The target is an ArsR/SmtB family transcription factor from Facklamia lactis.

Target sequence: MNYEKLSDTLKSIADPNRLQIIELLSCGGLKACEILEFFNFSQPTLSYHMKVLCSEDLVHKSKEGRWIFYTLNEDKIAEIDSHLHQIFTKDKDHCLCDPIIKQRKKEKSND

Starting nanobody, numbered sequentially along its chain: QVQLVESGGGLVQPGRSLRLSCAASGYDDIIAFMAWYRQAPGKQRELVASILRLGRTNYADSVKGRFTISRDNGKNTVYLQMNSLKPEDTAVYYCNVGIRKYWGQGTQVTVSS

Computed backbone of the complex, before any changes:
Amino acid sequence: MNYEKLSDTLKSIADPNRLQIIELLSCGGLKACEILEFFNFSQPTLSYHMKVLCSEDLVHKSKEGRWIFYTLNEDKIAEIDSHLHQIFTKDKDHCLCDPIIKQRKKEKSND
Amino acid sequence: QVQLVESGGGLVQPGRSLRLSCAASGYDDIIAFMAWYRQAPGKQRELVASILRLGRTNYADSVKGRFTISRDNGKNTVYLQMNSLKPEDTAVYYCNVGIRKYWGQGTQVTVSS
């Protein structure tokens, strides 16, 4: 996953309803009607949100008889979590500013 | 294995209040979905209220304005404050985590004069 693809995926979840839908699906797969029981929005509104999530491979849609069933793509979620963790992790030894910071500390200590 | 410990049920007069609590153990992370269901004699179990990690709540129409669900994420504990209790609220109340996955044993709430 590159920065452009990660950014597109993050944009797809940057919505309060989609964040809550993802959290609800973390409990296991749900039918469309079950998701609607936990939200006040309409079925067309749900379909829109699920289309956005499915387009970024965050949610899988399947048919089981007459029912539409949604499951979280746990592998994709774990990949995003790992990349965000890496990006947010401080790289204290390889930052371009480290030589400057170390030089300022050395001058302060000699005072 | 998740274990659920419920408390706070009892017999009360109409118009009074009760506070139910349910502590979940055996789970290392903050539980995503917590809920209260109830089952009256001869009826199907029904959702009363649910709550997500960041406080998004949902209520059955029959309890809106009277019941309040809340949670303490540090303790993985969910609460149900039940005000203005009516005889129709008489039921066994069940704690649920994981959207109908794990259930408590239930606590009886009886509203009667």

All structures here are computed models, and the binding outcomes are predictions drawn from them rather than measurements.

Problem 1. In the binder's CDR2 loop, S50 rests against target F38, and L52 against target Q20 and E23. How does a variant with S50E and L52I fare?

Solution. It underperforms the starting design in silico, so that design remains the baseline. The variant cannot be placed reliably on the target. A charged glutamate may be unwelcome beside an aromatic ring, though either swap could be responsible.

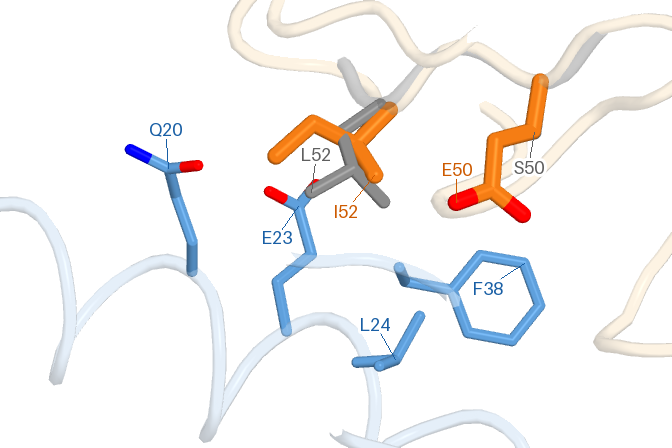
S50E and L52I overlaid on the earlier pose near target Q20, E23 and F38, with old side chains gray, new ones orange and target residues blue. These views use one predicted model apiece and draw its polar contacts as dashes; a bond that most other predictions lack is treated as absent in the text.

Problem 2. Binder A32, in CDR1, only grazes target E23, S26 and C27, while binder L52 meets target Q20 and E23. What follows from A32S with L52Q?

Solution. The pair underperforms in silico and is dropped. Its binding geometry is uncertain, but both swaps add polarity, possibly at the expense of useful nonpolar packing.

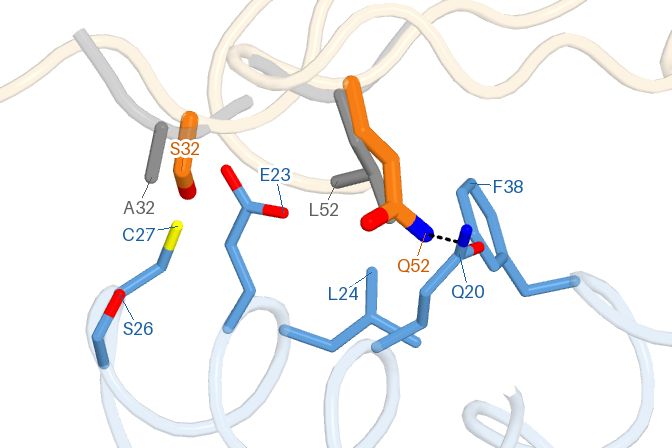
A32S and L52Q with target Q20, E23, S26 and C27.

Problem 3. Binder F33 lies against target L24 and F38, and binder L52 against target Q20 and E23. What if they trade side chains, through F33L and L52F?

Solution. This variant outperforms in silico and becomes the baseline. Binder L33 retains target F38, while F52 keeps its position's contacts and takes over target L24. Framework L47 gains target E37, and binder R53 loses its backbone hydrogen bond to target E23. The ring may cover the target helix better from position 52, although the swaps are not tested separately.

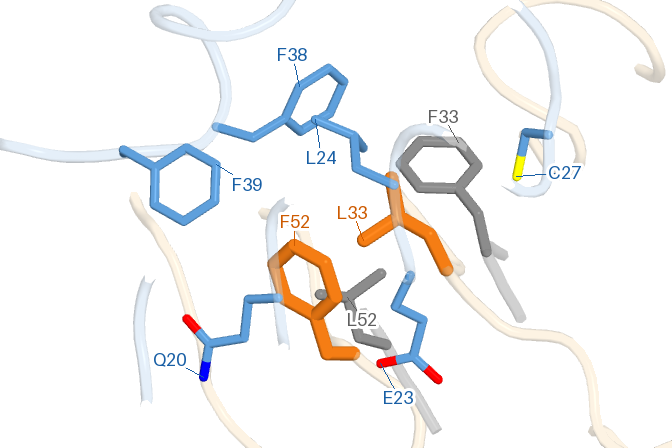
F33L and L52F with target Q20, E23, L24 and F38.

Problem 4. Binder A32 now contacts target E23. Binder N58 touches target F38 and hydrogen-bonds to the backbone of target E37. What do A32Q and N58V do?

Solution. They underperform in silico, and the baseline stands. No dependable complex emerges. Valine cannot make the side-chain hydrogen bond, but a poor fit of glutamine is also plausible.

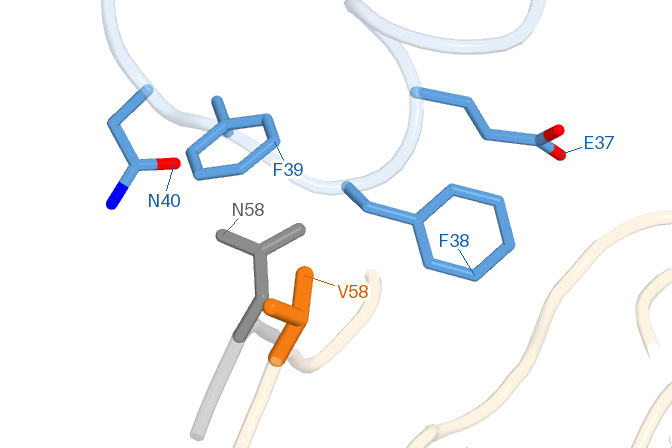
N58V with target E37, F38, F39 and N40.

Problem 5. Binder L33 touches target F38, R53 forms a salt bridge with target E23, and N58 engages target E37 and F38. How do L33Y, R53N and N58A perform together?

Solution. The variant underperforms by a wide margin in silico and is discarded. With its placement unresolved, the cause could be added bulk at 33, lost charge at 53 or the shortened side chain at 58.

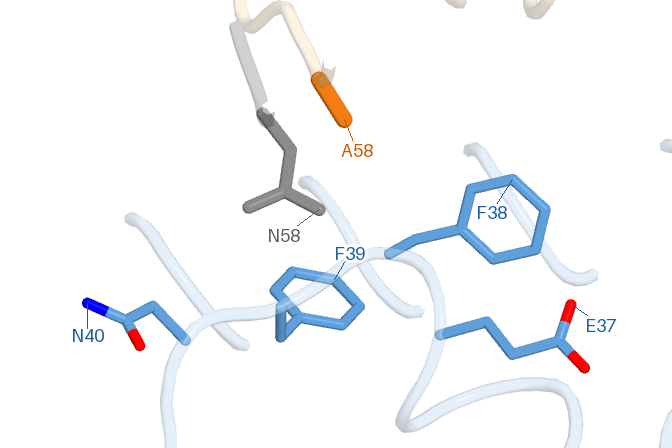
N58A with target E37, F38, F39 and N40.

Problem 6. Suppose binder N58 stays, while L33Y and R53S alter the contact with target F38 and the salt bridge to target E23. What happens?

Solution. Again the variant greatly underperforms in silico, has no trustworthy pose and is set aside. Changing position 58 is therefore unnecessary for a large loss, and suspicion falls on the tyrosine or the missing arginine.

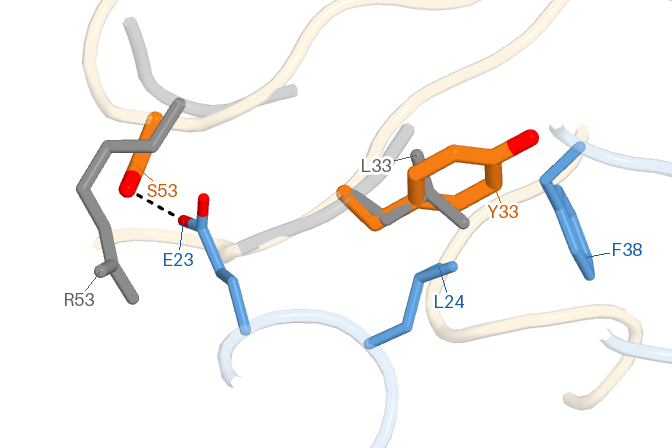
L33Y and R53S with target E23, L24 and F38.

Problem 7. Binder S50 and N58 both touch target F38, with N58 also bonding to the backbone of target E37. In CDR3, binder G98 just brushes target C27. What comes of S50P, N58L and G98N?

Solution. The trio outperforms in silico and forms the new baseline. Binder P50 meets target F38, L58 covers target F38 and F39, and N98 settles against target C27. More nonpolar surface around the two rings plausibly outweighs the lost hydrogen bond, though no single swap can be credited.

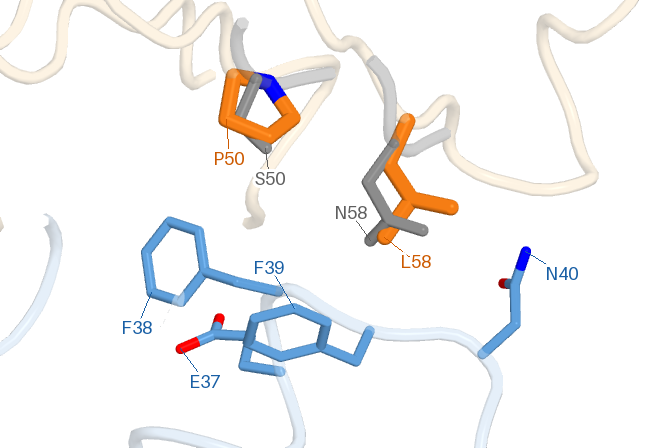
S50P and N58L with target E37, F38, F39 and N40.

Problem 8. Binder R56 lies along target Q20 and F39, hydrogen-bonding to Q20 and the backbone of target F38. Binder L33 touches that same F38. How does L33Y with R56S compare?

Solution. It underperforms heavily in silico and is not kept. Binder Y33 contacts target L24 and F38, while S56 retains only a hydrogen bond to target Q20. The lost arginine contacts may matter, but every variant carrying L33Y has fallen far behind, suggesting that a bulky, polar-tipped ring suits this patch poorly.

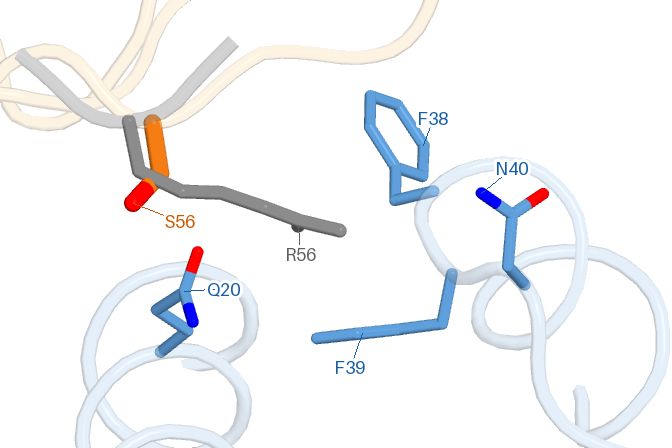
R56S with target Q20, F38, F39 and N40.

Problem 9. Binder F52 covers target Q20, E23 and L24, R53 pairs with target E23, and I99 nestles among target L24, C27, L30 and F38. What is the effect of F52S, R53S and I99Y?

Solution. In silico, the variant severely underperforms the baseline, which is retained. The model settles on no clear arrangement. Serine probably gives up the packing at 52, and tyrosine may crowd the site at 99.

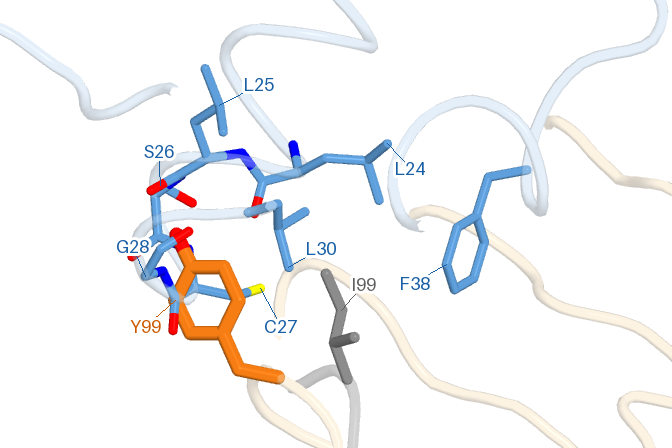
I99Y overlaid on the earlier pose near target L24, C27, L30 and F38.

Problem 10. Binder L33 touches target F38, while salt bridges link binder R53 to target E23 and binder R100 to target E34 and E37. Where do L33G, R53A and R100Q leave the design?

Solution. It roughly ties in silico, so the baseline stays. Binder G33 hardly reaches the target and Q100 has no lasting contact. However, binder A53 makes a backbone hydrogen bond to target E23, and F52 gains target F38. These gains may compensate, or the salt bridges may contribute little, as is common at water-exposed sites.

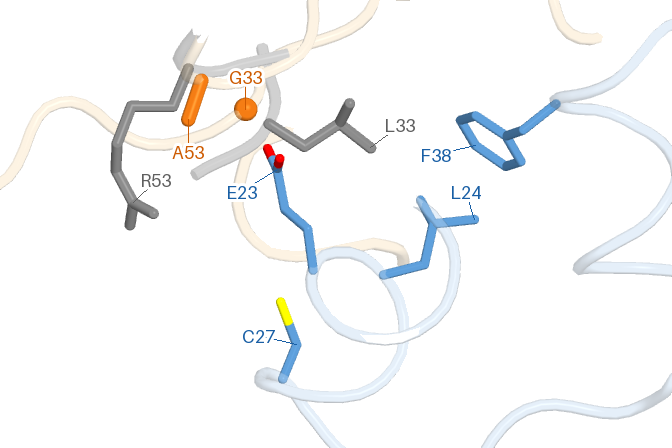
L33G and R53A with target E23, L24, C27 and F38.

Problem 11. Binder A32 and R53 both contact target E23, the latter with a salt bridge. What results from A32H and R53F?

Solution. The variant outperforms by a large margin in silico and becomes the baseline. Binder H32 spans target E23, S26 and C27, F53 makes a backbone hydrogen bond to target E23, and L33 gains target L24. Histidine plausibly fills space that alanine left open. The backbone bond needs no aromatic ring, since A53 also made it, but the two swaps' contributions remain unseparated.

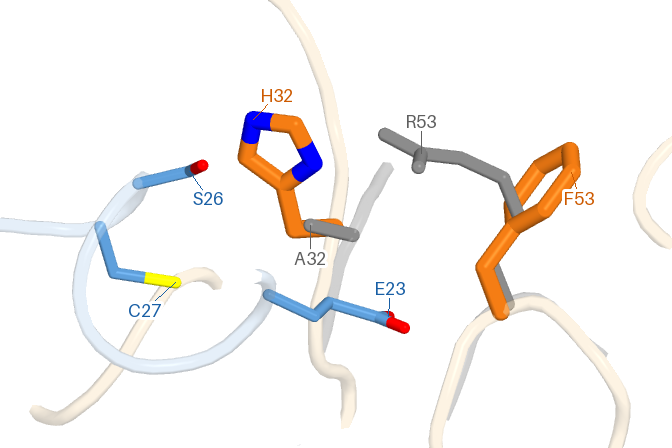
A32H and R53F with target E23, S26 and C27.

Problem 12. Binder R56 engages target Q20, F38 and F39, and binder I99 meets target L24, C27, L30 and F38. What happens when R56G and I99V shorten both?

Solution. Performance in silico is about level, and the baseline is kept. Binder G56 only skims target Q20, and V99 loses target L24. New contacts may offset this: binder L33, F52 and L58 reach target E23, F39 and N40, respectively. Tolerating the loss of R56 here casts further suspicion on L33Y in Problem 8.

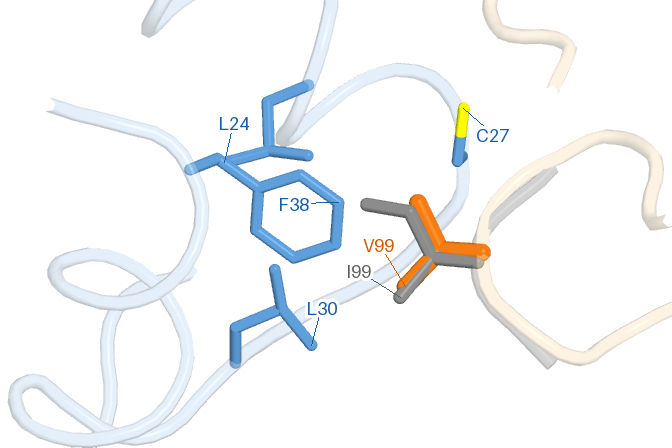
I99V with target L24, C27, L30 and F38.

Problem 13. Binder D29, in CDR1, has no stable target partner, whereas I99 sits among target L24, C27, L30 and F38. How does D29G with I99V fare?

Solution. It approximately matches the baseline in silico without replacing it. Binder G29 remains unengaged, and V99 keeps all its partners except target L24. Valine apparently preserves enough branched, nonpolar surface.

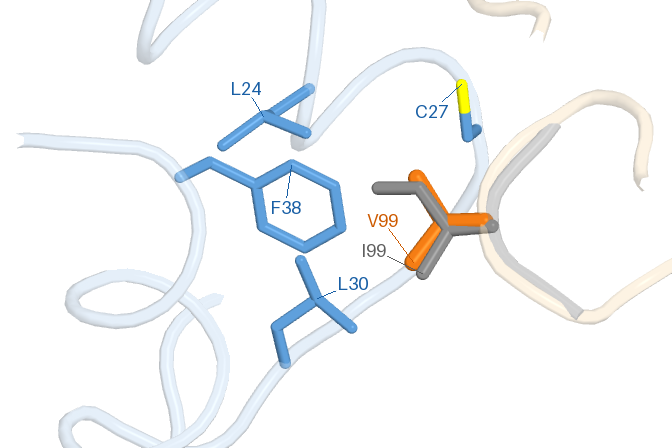
I99V beside target L24, C27, L30 and F38.

Problem 14. Binder R56 contacts target Q20, F38 and F39, while its neighbor T57 makes no persistent target contact. What do R56G and T57I bring?

Solution. This pair underperforms in silico and is left behind. Binder G56 keeps only a faint touch on target Q20, and I57 adds no steady contact. Since R56G was tolerated alongside I99V, its lost contacts alone do not explain the result. The compensation seen there may be missing, or isoleucine may disturb the loop.

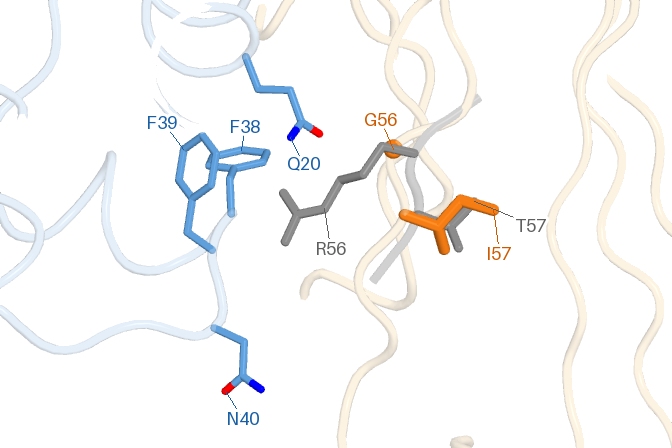
R56G and T57I with target Q20, F38, F39 and N40.

Problem 15. Neither D28 nor D29 of the binder holds a steady target contact, and I99 adjoins target L24, C27, L30 and F38. What about D28T, D29G and I99V?

Solution. The result is essentially unchanged in silico, and the swaps are not adopted. Binder T28 and G29 stay unengaged, V99 and F52 both lose target L24, and L33 gains target E23. The two aspartates seem to matter little to predicted binding.

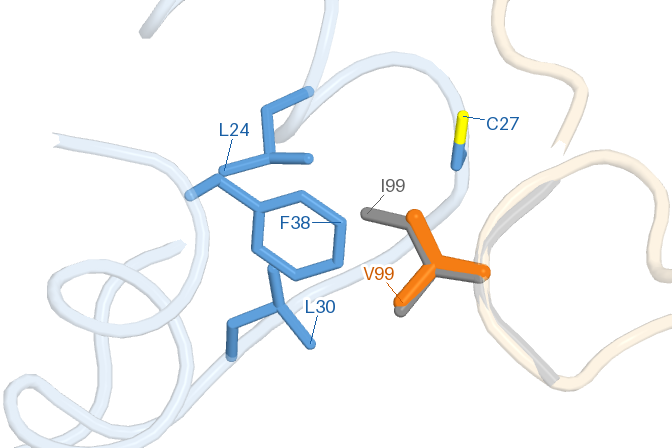
I99V near target L24, C27, L30 and F38.

Problem 16. With binder D29 left intact, how does the design respond to D28T, at an unengaged position, and I99V, facing target L24, C27, L30 and F38?

Solution. It runs about even in silico, leaving the baseline in place. Binder T28 finds no steady partner, V99 holds only target C27 and F38, and L33 and F52 both lose target L24. Some thinning of this packing appears tolerable.

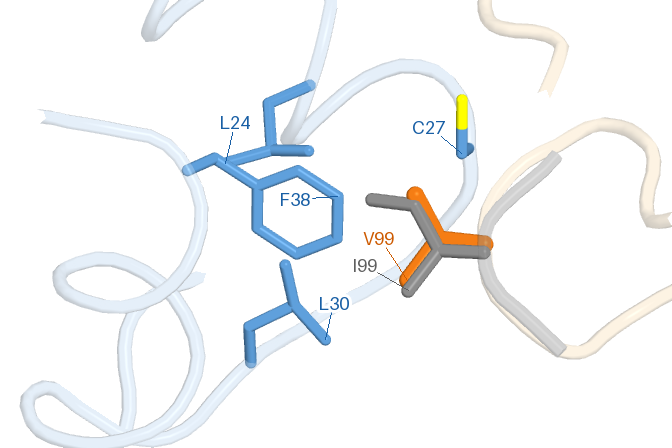
I99V shown with target L24, C27, L30 and F38.

Problem 17. Binder L33 touches target L24 and F38, P50 touches target F38, and I99 reaches both of those plus target C27 and L30. How do L33F, P50V and I99M compare?

Solution. They underperform sharply in silico and are rejected. Binder F33 trades target F38 for C27, while V50 and M99 touch only target F38. Binder H32 gains a hydrogen bond to target E23 but loses target C27, F53 loses its backbone bond, and R56 loses target F39. All three replacements are nonpolar, so shape is the likelier problem.

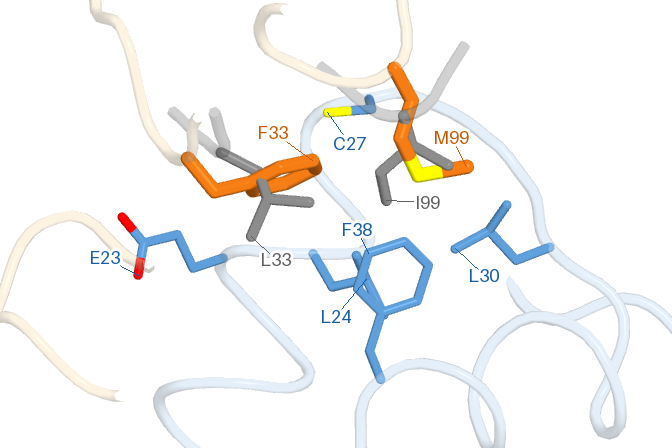
L33F and I99M with target E23, L24, C27, L30 and F38.

The best design overall comes from Problem 11. It carries A32H, F33L, S50P, L52F, R53F, N58L and G98N, far outperforms the start in silico, and has a confidently predicted interface.

Final sequence: QVQLVESGGGLVQPGRSLRLSCAASGYDDIIHLMAWYRQAPGKQRELVAPIFFLGRTLYADSVKGRFTISRDNGKNTVYLQMNSLKPEDTAVYYCNVNIRKYWGQGTQVTVSS

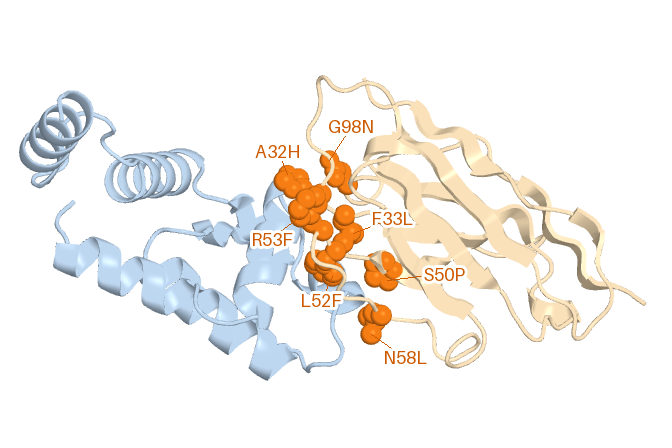
The final complex, with the target pale blue, the binder pale orange and side chains that differ from the start as orange spheres.

The predictions favor a closely fitted nonpolar surface over target L24, C27, L30, F38 and F39. Binder L33, L47, P50, L58 and I99 surround target F38, and valine also serves at 99. Along the target helix from Q20 to C27, the favored combination is an aromatic binder F52, a histidine at 32, a backbone hydrogen bond from 53 and an asparagine at 98, although the evidence comes from grouped swaps.

Charge appears less important. The salt bridges of binder R53 and R100 and the aspartates at 28 and 29 can be given up in some combinations, while R56 is safer kept because its removal gives mixed results. The predictions argue against variants with tyrosine at binder position 33 or 99, glutamate at 50 or a polar residue at 52, and against reshaping the core with L33F, P50V and I99M together.